A binder for this bacterial PilZ domain-containing protein faces a mixed chemical problem. The site is largely strand and loop, with hydrophobic side chains lying among charged ones and exposed backbone, so burying the greasy parts risks leaving polar groups without partners.

Target sequence: MSVERRQQDRKVLSLKAELVSGKRRYSCFIKNLTAAGAYIETVPSSVPMELSPQSKVELTFQTSAGKVLNLPGVVKWSSADSKSVSRCTNCLGIEILVQSSGLKEFLKTLP

The starting binder is a 120-residue nanobody: QVQLQESGGGLVQAGGSLRLSCAASGRTDSINVMAWFRQTPGKEREFVAAIWLDDGSALYADSVKGRLTISRGNAKNTVSLQMNVLKPDDTAVYYCAAASKTGGENKTYWGQGTQVTVSS

Backbone model:
């Protein structure tokens, strides 16, 4: 999947979020978001990120209206393990497992 | 074409336990994940737990780890949520959700919810 085609199909963001996998927490930014998936960039850290494809994650962020959304997901690709071309060294593609009405309503508020 | 029926909600004292169940019926052959969400007035539905039906692996929201357990039930496309050491903050309507992939797209079905009330 090309980066250009994914960007054409997704809302472009820079939304602060937290990604949780097991006991590990990663600060991150959501760069693109749809009802089915998210493209995120983790904040660089001296502790290695231990997320690979199929890792189960919870993605949590606060909307501009102050609502908290927590989205169950699975890692589909990472910039370290992907054969796809990537400009980001700390990026992940997340499939969102369940599309809640809160997520769908939030997406309608984005330009 | 998927119907979900939750059961097991009710009133319980803080520190107590409760077991919720959810059964999916209809066109269930493509359901791969079932989940629990909960909602309090004025907030969005909060993810609680999910389970992959093929292998029983689970994902929990950070806020409920160690107290709540999702498991597959005896019947196909049935799941339960065992809720222990309940707190007043666990008071909510609990919704069952089922996710299916048809034609490569995810679709989510929701139950009508069951009320859980935890008194202090």
């Amino acid at each position: 999947m090309s980066v250009e085609r994914r960007q054409q199909d997704r809302k472009v963001l820079s939304l602060k979020a937290e990604l949780v996998s097991g006991k590990r927490r990663y600060s991150c930014f959501i760069k693109n978001l749809t009802a089915a998936g998210a493209y995120i960039e983790t904040v660089p850290s001296s502790v290695p990120m231990e997320l690979s494809p199929q890792s189960k994650v919870e993605l949590t962020f606060q909307t501009s209206a102050g609502k908290v959304l927590n989205l169950p997901g699975v890692v589909k690709w990472s910039s370290a393990d992907s054969k796809s071309v990537s400009r980001c060294t700390n990026c992940l593609g997340i499939e969102i497992l369940v599309q809640s009405s809160g997520l769908k309503e939030f997406l309608k508020t984005l330009p | 074409q998927v119907q979900l029926q939750e059961s097991g909600g009710g009133l319980v004292q803080a520190g107590g336990s409760l077991r919720l169940s959810c059964a999916a019926s209809g066109r269930t052959d493509s359901i791969n994940v079932m989940a629990w969400f909960r909602q309090t007035p004025g907030k969005e539905r909060e993810f609680v737990a999910a389970i992959w039906l093929d292998d029983g692996s689970a994902l929990y929201a950070d806020s409920v780890k160690g107290r709540l357990t999702i498991s597959r039930g005896n019947a196909k496309n049935t799941v339960s949520l065992q809720m222990n050491v309940l707190k007043p903050d666990d008071t909510a309507v609990y919704y069952c959700a089922a996710a299916s992939k048809t034609g490569g797209e995810n679709k989510t079905y929701w139950g009508q919810g069951t009320q859980v009330t935890v008194s202090s």

Every structure and binding outcome here is a computed prediction, with no experimental measurement behind it. Numbering runs sequentially along each chain, not by an antibody scheme. Mutations are always in the binder, and each mutant is compared with the current lead, initially the starting design.

## Mutant 1

In CDR3, Asn106 hydrogen-bonds to target Glu95 and the Ile96 backbone, while Lys107 has no steady partner. Thr108 rests on target Val98 and hydrogen-bonds to Gln99. After N106Q+K107N+T108Y, how well is the binder predicted to bind?

Result: Probably far less well. No reliable pose emerges. Tyrosine may be too large to keep threonine's close hydrogen bonds, but the three mutations cannot be separated.

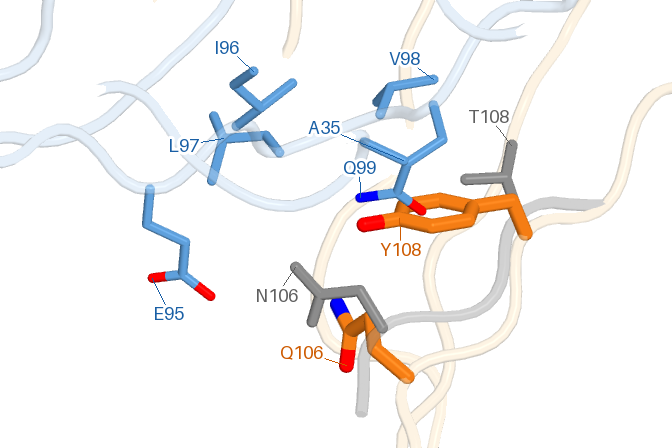
T108Y and N106Q are overlaid on the earlier pose near target Glu95 to Gln99, with old side chains gray, new ones orange and target residues blue. In every panel, a dashed line is a polar contact in that particular model; the description keeps to bonds found in a majority of the models.

## Mutant 2

Ser57 in CDR2 grazes target Lys56, Lys107 is unengaged, and Thr108 holds target Val98 and Gln99. Does S57P+K107R+T108F strengthen the predicted hold?

Result: No, it gets much weaker, and the placement is uncertain. Phenylalanine lacks threonine's hydroxyl and proline constrains the backbone, so either could be responsible.

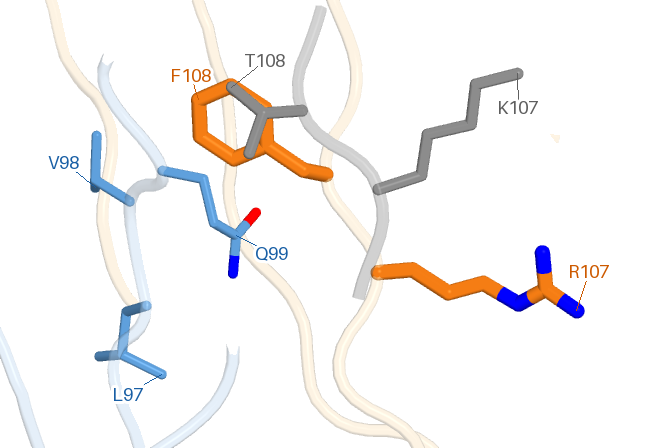
T108F and K107R are shown near target Leu97, Val98 and Gln99.

## Mutant 3

Val33 in CDR1 makes no lasting contact with the target. Does V33L lose or gain predicted affinity?

Result: It gains, becoming the current lead. Leu33 reaches target Leu97, plausibly adding hydrophobic burial. Framework contacts also shift: binder Phe37 trades target Pro72 for Ser100, and binder Phe47 loses its backbone hydrogen bond to target Asn70.

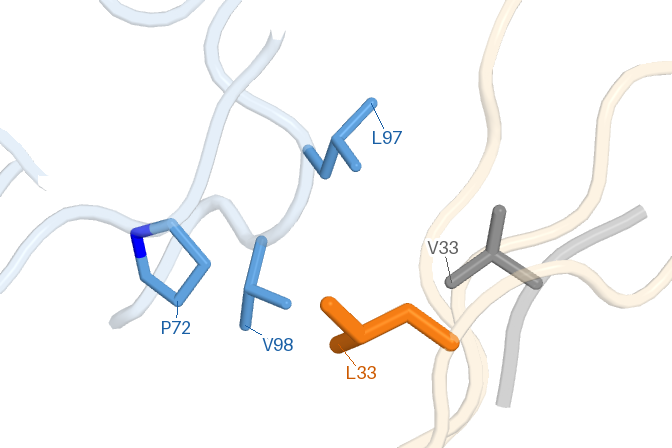
V33L is shown near target Pro72, Leu97 and Val98.

## Mutant 4

Leu59 in CDR2 lies against target Glu58 and Pro72. After L59Y, does the modelled binder attach better?

Result: No, far less well, with no dependable pose. The ring or its hydroxyl may be hard to accommodate, though no contacts are available to tell which.

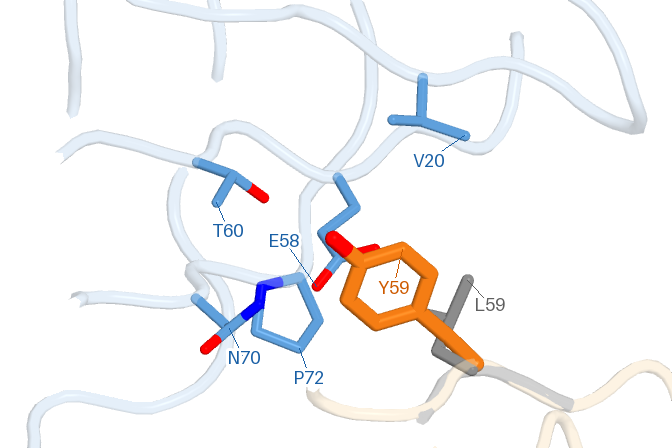
L59Y is overlaid on the earlier pose near target Glu58, Asn70 and Pro72.

## Mutant 5

Asn32 brushes target Leu97, Leu33 sits against it, and Asp54 in CDR2 forms a salt bridge with target Lys56. Does N32R+L33V+D54T show enhanced predicted affinity?

Result: No, it is greatly diminished, and no credible complex forms. Undoing the leucine gain while removing a negative charge could explain this, although the new arginine may contribute.

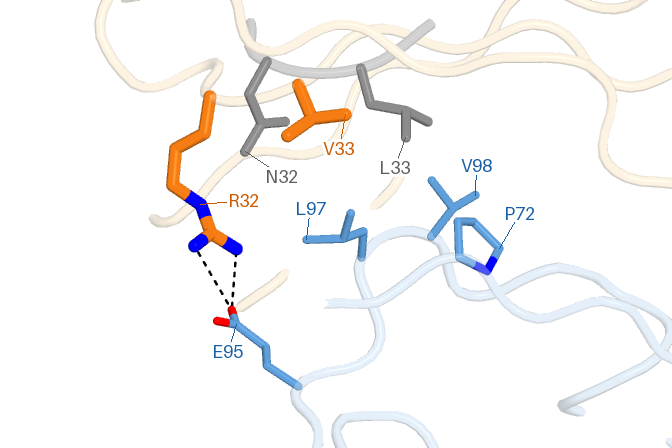
L33V and N32R are shown near target Pro72, Glu95, Leu97 and Val98.

## Mutant 6

Asp54 pairs its charge with target Lys56. Is D54Y predicted to be beneficial, detrimental or neutral?

Result: Strongly detrimental. The binder finds no settled position. Tyrosine cannot supply the salt bridge, and its bulk may add to the cost.

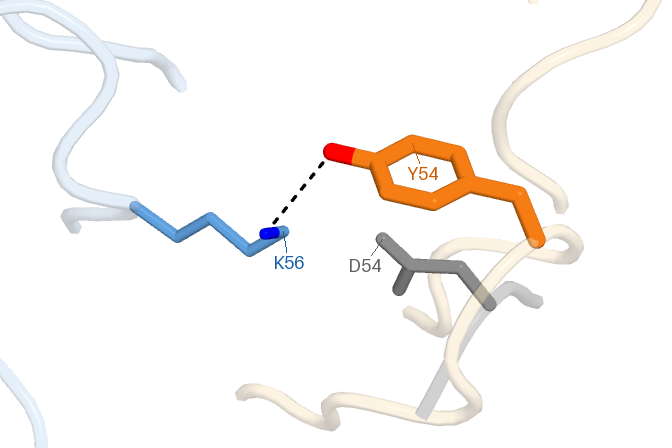
D54Y is shown beside target Lys56.

## Mutant 7

Asp55 also bridges to target Lys56. In the current lead, Asn106 and Thr108 hydrogen-bond to the target's Leu97 backbone, and Thr108 also holds Val98 and Gln99. After D55E+N106G+T108Q, how does predicted binding compare?

Result: It is probably much worse, and the pose is unresolved. Glutamate keeps the charge but changes its reach, while glycine removes a hydrogen-bonding side chain and glutamine lengthens another. No single cause is isolated.

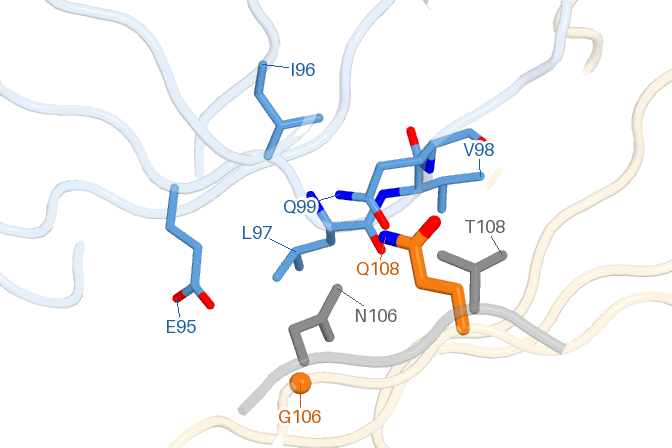
T108Q and N106G are overlaid on the earlier pose along target Glu95 to Gln99.

## Mutant 8

Ile31 has no stable contact, Leu33 meets target Leu97, and Trp52 in CDR2 covers target Lys56, Gly73, Val74 and Leu97. Does I31V+L33G+W52F strengthen predicted binding?

Result: Yes, and this becomes the current lead. Val31 stays unengaged, Gly33 only skims target Leu97, and Phe52 keeps the tryptophan's partners except Val74. Binder Ala50 now reaches target Pro72, and binder Leu59 moves from target Glu58 to Lys56 and Val57. Smaller side chains may let CDR2 settle closer, but the credit belongs to the set.

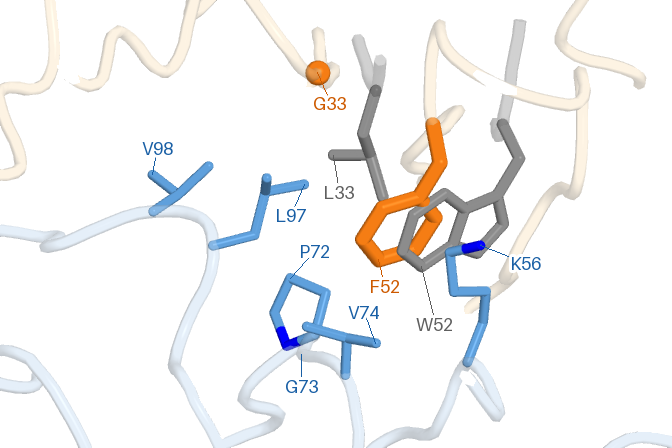
W52F and L33G are shown near target Lys56, Pro72, Gly73, Val74 and Leu97.

## Mutant 9

Gly33 skims target Leu97, and Asp54 pairs with target Lys56. Lys101 in CDR3 bridges to target Glu95, close to the like-charged Lys76. Does G33F+D54E+K101H gain or lose affinity in the prediction?

Result: It loses heavily, leaving no trustworthy pose. A ring at position 33 may crowd the interface, glutamate may misplace the charge, and mostly neutral histidine is a poor salt-bridge partner. Any of these could matter.

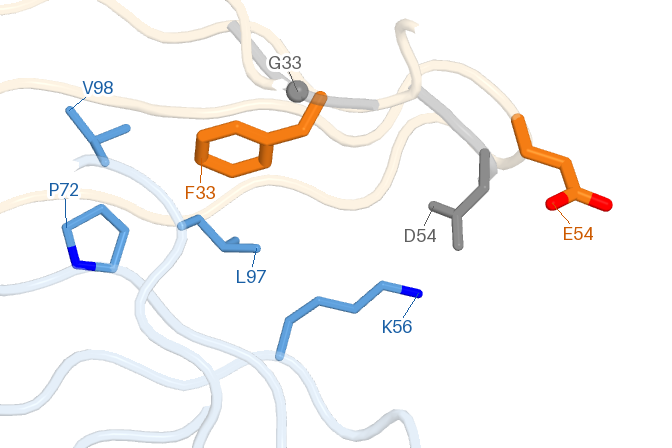
G33F and D54E are shown near target Lys56, Pro72, Leu97 and Val98.

## Mutant 10

Asp54 still forms its salt bridge to target Lys56. With D54L, is the binder expected to attach better?

Result: No, it attaches less well. Leu54 has no steady target contact. Since leucine is roughly aspartate's shape but uncharged, the lost charge pair is the likely cause.

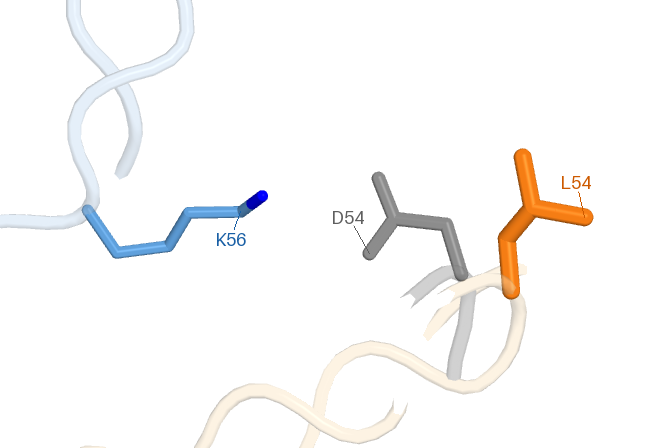
D54L is shown beside target Lys56.

## Mutant 11

Leu59 now lies against target Lys56, Val57 and Pro72. Is computed affinity enhanced by L59F?

Result: Yes, giving the new current lead. Phe59 keeps those partners and adds target Glu58, while binder Phe52 extends to target Pro72 and Val74. A flat, nonpolar ring seems to cover this strand surface more fully. Tyrosine's earlier loss may therefore reflect its hydroxyl, or the different background, which had Trp52 and Leu33.

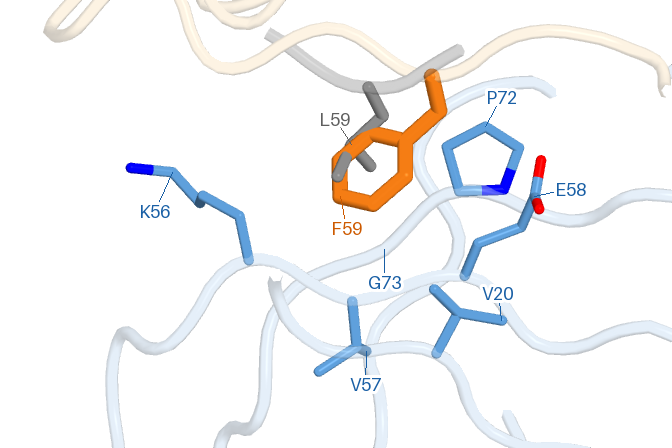
L59F is shown near target Lys56, Val57, Glu58 and Pro72.

## Mutant 12

Asp55 pairs with target Lys56, Ser57 leans on that same lysine, and Gly104 in CDR3 lightly touches target Glu95. Which predicted label fits D55Y+S57H+G104K: beneficial, detrimental or neutral?

Result: Detrimental, by a large margin, with no convincing pose. Losing an acid and placing two rings beside the target lysine is a plausible cause, though replacing the flexible glycine could also hurt.

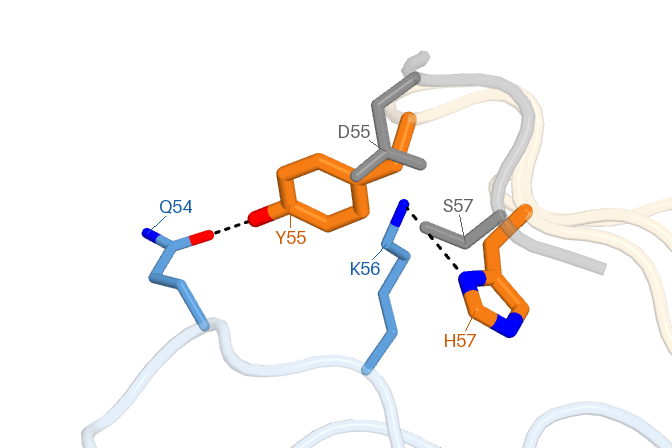
D55Y and S57H are shown near target Gln54 and Lys56.

## Mutant 13

The binder's Glu105, in CDR3, has no regular target partner. After E105R, how well should the binder bind?

Result: Probably about as well as before, so the current lead stays. Arg105 is equally unengaged, which likely explains why reversing the charge matters so little.

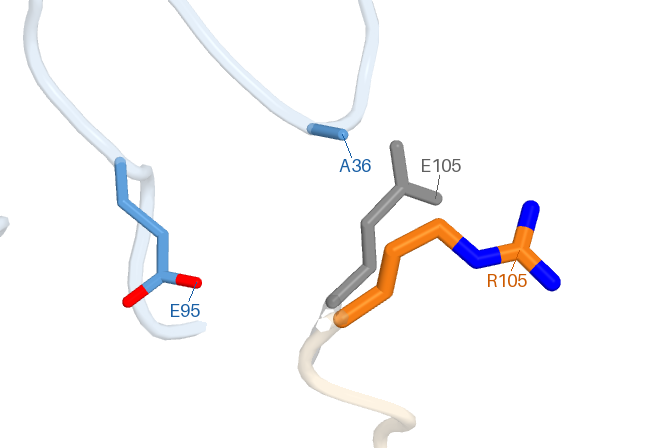
E105R is shown near target Ala36 and Glu95.

## Mutant 14

Ala97, at the base of CDR3, just reaches target Val98. Does A97V tighten the modelled grip?

Result: No, it stays roughly where it was, and the mutation is not kept. Val97 presses on target Val98, but binder Trp110 loses that contact and binder Asn106 loses its hydrogen bond to the target's Ile96 backbone. Gain and losses appear to cancel.

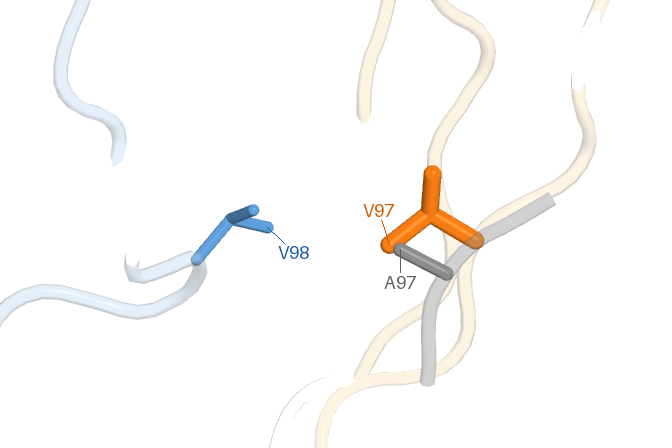
A97V is shown beside target Val98.

## Mutant 15

Phe52 spans target Lys56, Pro72, Gly73, Val74 and Leu97. Does F52L lose or gain predicted affinity?

Result: It loses a great deal, and the binder cannot be placed reliably. Both tryptophan and phenylalanine have served here, suggesting that this patch needs a broad aromatic face as well as hydrophobicity.

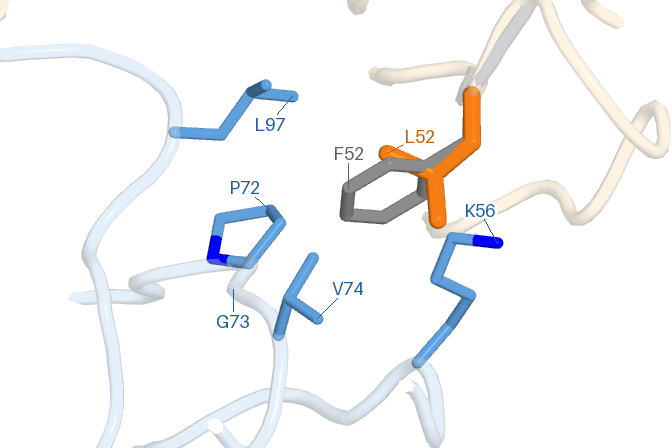
F52L is overlaid on the earlier pose near target Lys56, Pro72, Gly73, Val74 and Leu97.

## Mutant 16

Asn106 hydrogen-bonds to the backbone of target Ile96. After N106Q alone, does the binder attach better in the model?

Result: No, about as before, so asparagine stays. Gln106 bonds to the target's Leu97 backbone instead and touches Gln99, apparently an even exchange. This hints that the first mutant suffered from its other mutations, although the background has changed.

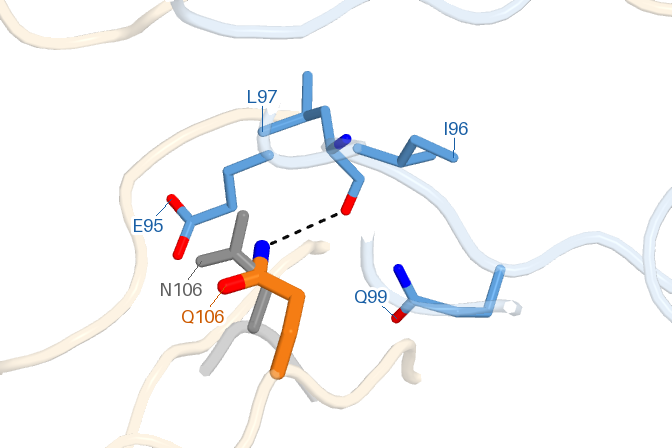
N106Q is shown near target Glu95, Ile96, Leu97 and Gln99.

## Mutant 17

Phe59 covers target Lys56, Val57, Glu58 and Pro72. Does F59K enhance predicted affinity?

Result: No, it is sharply diminished, with no well-defined pose. Although target Glu58 offers an opposite charge, lysine probably sacrifices nonpolar packing and may be repelled by target Lys56.

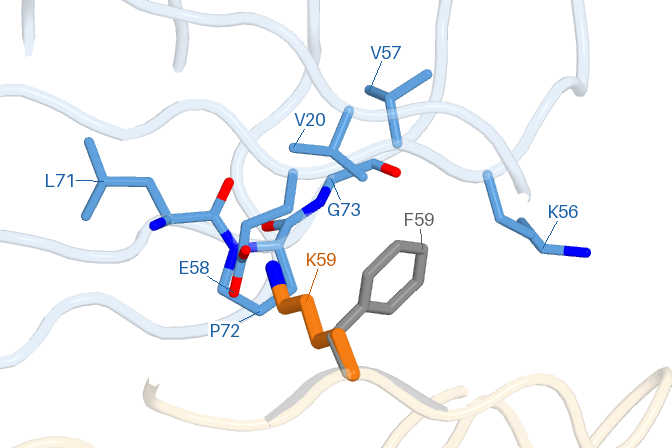
F59K is overlaid on the earlier pose near target Lys56, Val57, Glu58 and Pro72.

## Mutant 18

Asp55 makes a salt bridge with target Lys56. Would the prediction class D55S as beneficial, detrimental or neutral?

Result: Detrimental. Ser55 makes only glancing contact with the lysine. A neutral hydroxyl seems unable to replace the charge, even with binder Asp54 still present.

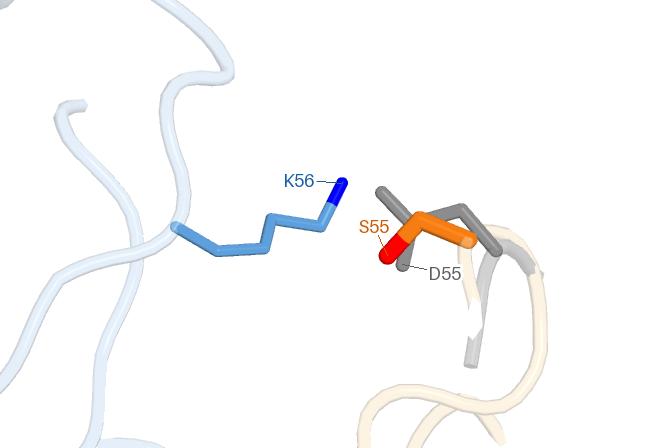
D55S is shown beside target Lys56.

## Mutant 19

Phe52 covers the patch around target Gly73, while Asp54 and Ser57 both engage target Lys56. After F52G+D54V+S57F, how well is the binder expected to bind?

Result: Probably far less well, and no clear pose is found. The mutant removes both an aromatic ring and a salt bridge, each costly to lose in single mutants, and the added Phe57 evidently does not compensate.

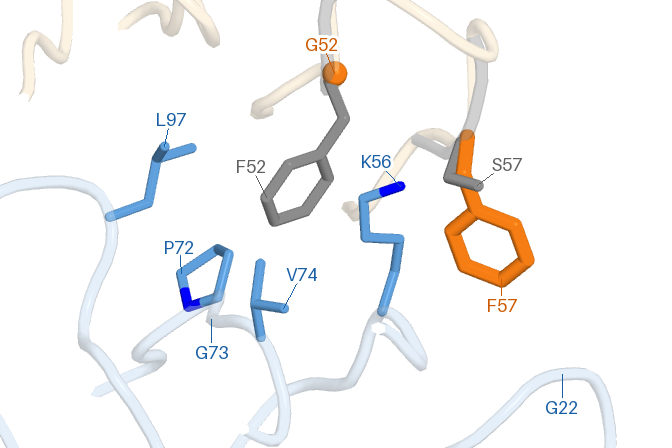
F52G and S57F are shown near target Lys56, Pro72, Gly73, Val74 and Leu97.

## What the target wants

The best design is mutant 11, which differs from the start by I31V+V33G+W52F+L59F. It has a confidently modelled interface and is predicted to bind far better than the starting nanobody.

Final sequence: QVQLQESGGGLVQAGGSLRLSCAASGRTDSVNGMAWFRQTPGKEREFVAAIFLDDGSAFYADSVKGRLTISRGNAKNTVSLQMNVLKPDDTAVYYCAAASKTGGENKTYWGQGTQVTVSS

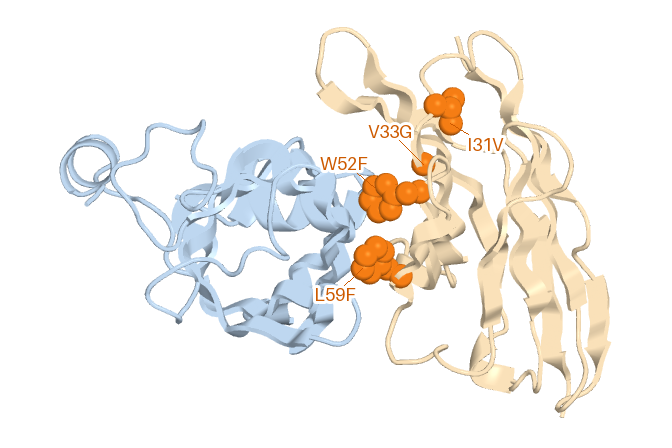
The whole final complex is shown with the target pale blue, the binder pale orange and side chains that differ from the start as orange spheres.

The predictions favor a CDR2 that combines rings and acids. Binder Phe52 covers the target patch from Pro72 to Val74 and Leu97, Phe59 lies across target Lys56 to Glu58 and Pro72, and Asp54 and Asp55 both pair with target Lys56. At binder position 33, leucine helps beside Trp52, while glycine accompanies Phe52 in the best design.

In CDR3, the predictions favor an amide at position 106 to meet the target backbone. They also support keeping Thr108 against target Val98 and Gln99, and Lys101 against target Glu95, though these two change only in combinations. Framework Phe37, Phe47 and Trp110 supply further nonpolar contact, untested by mutation.

The changes to avoid, by these predictions, are neutralizing either aspartate, removing the ring at position 52, and placing lysine or possibly tyrosine at position 59. Every mutant with a larger residue at position 57 or 108 also fares badly, though always alongside other mutations.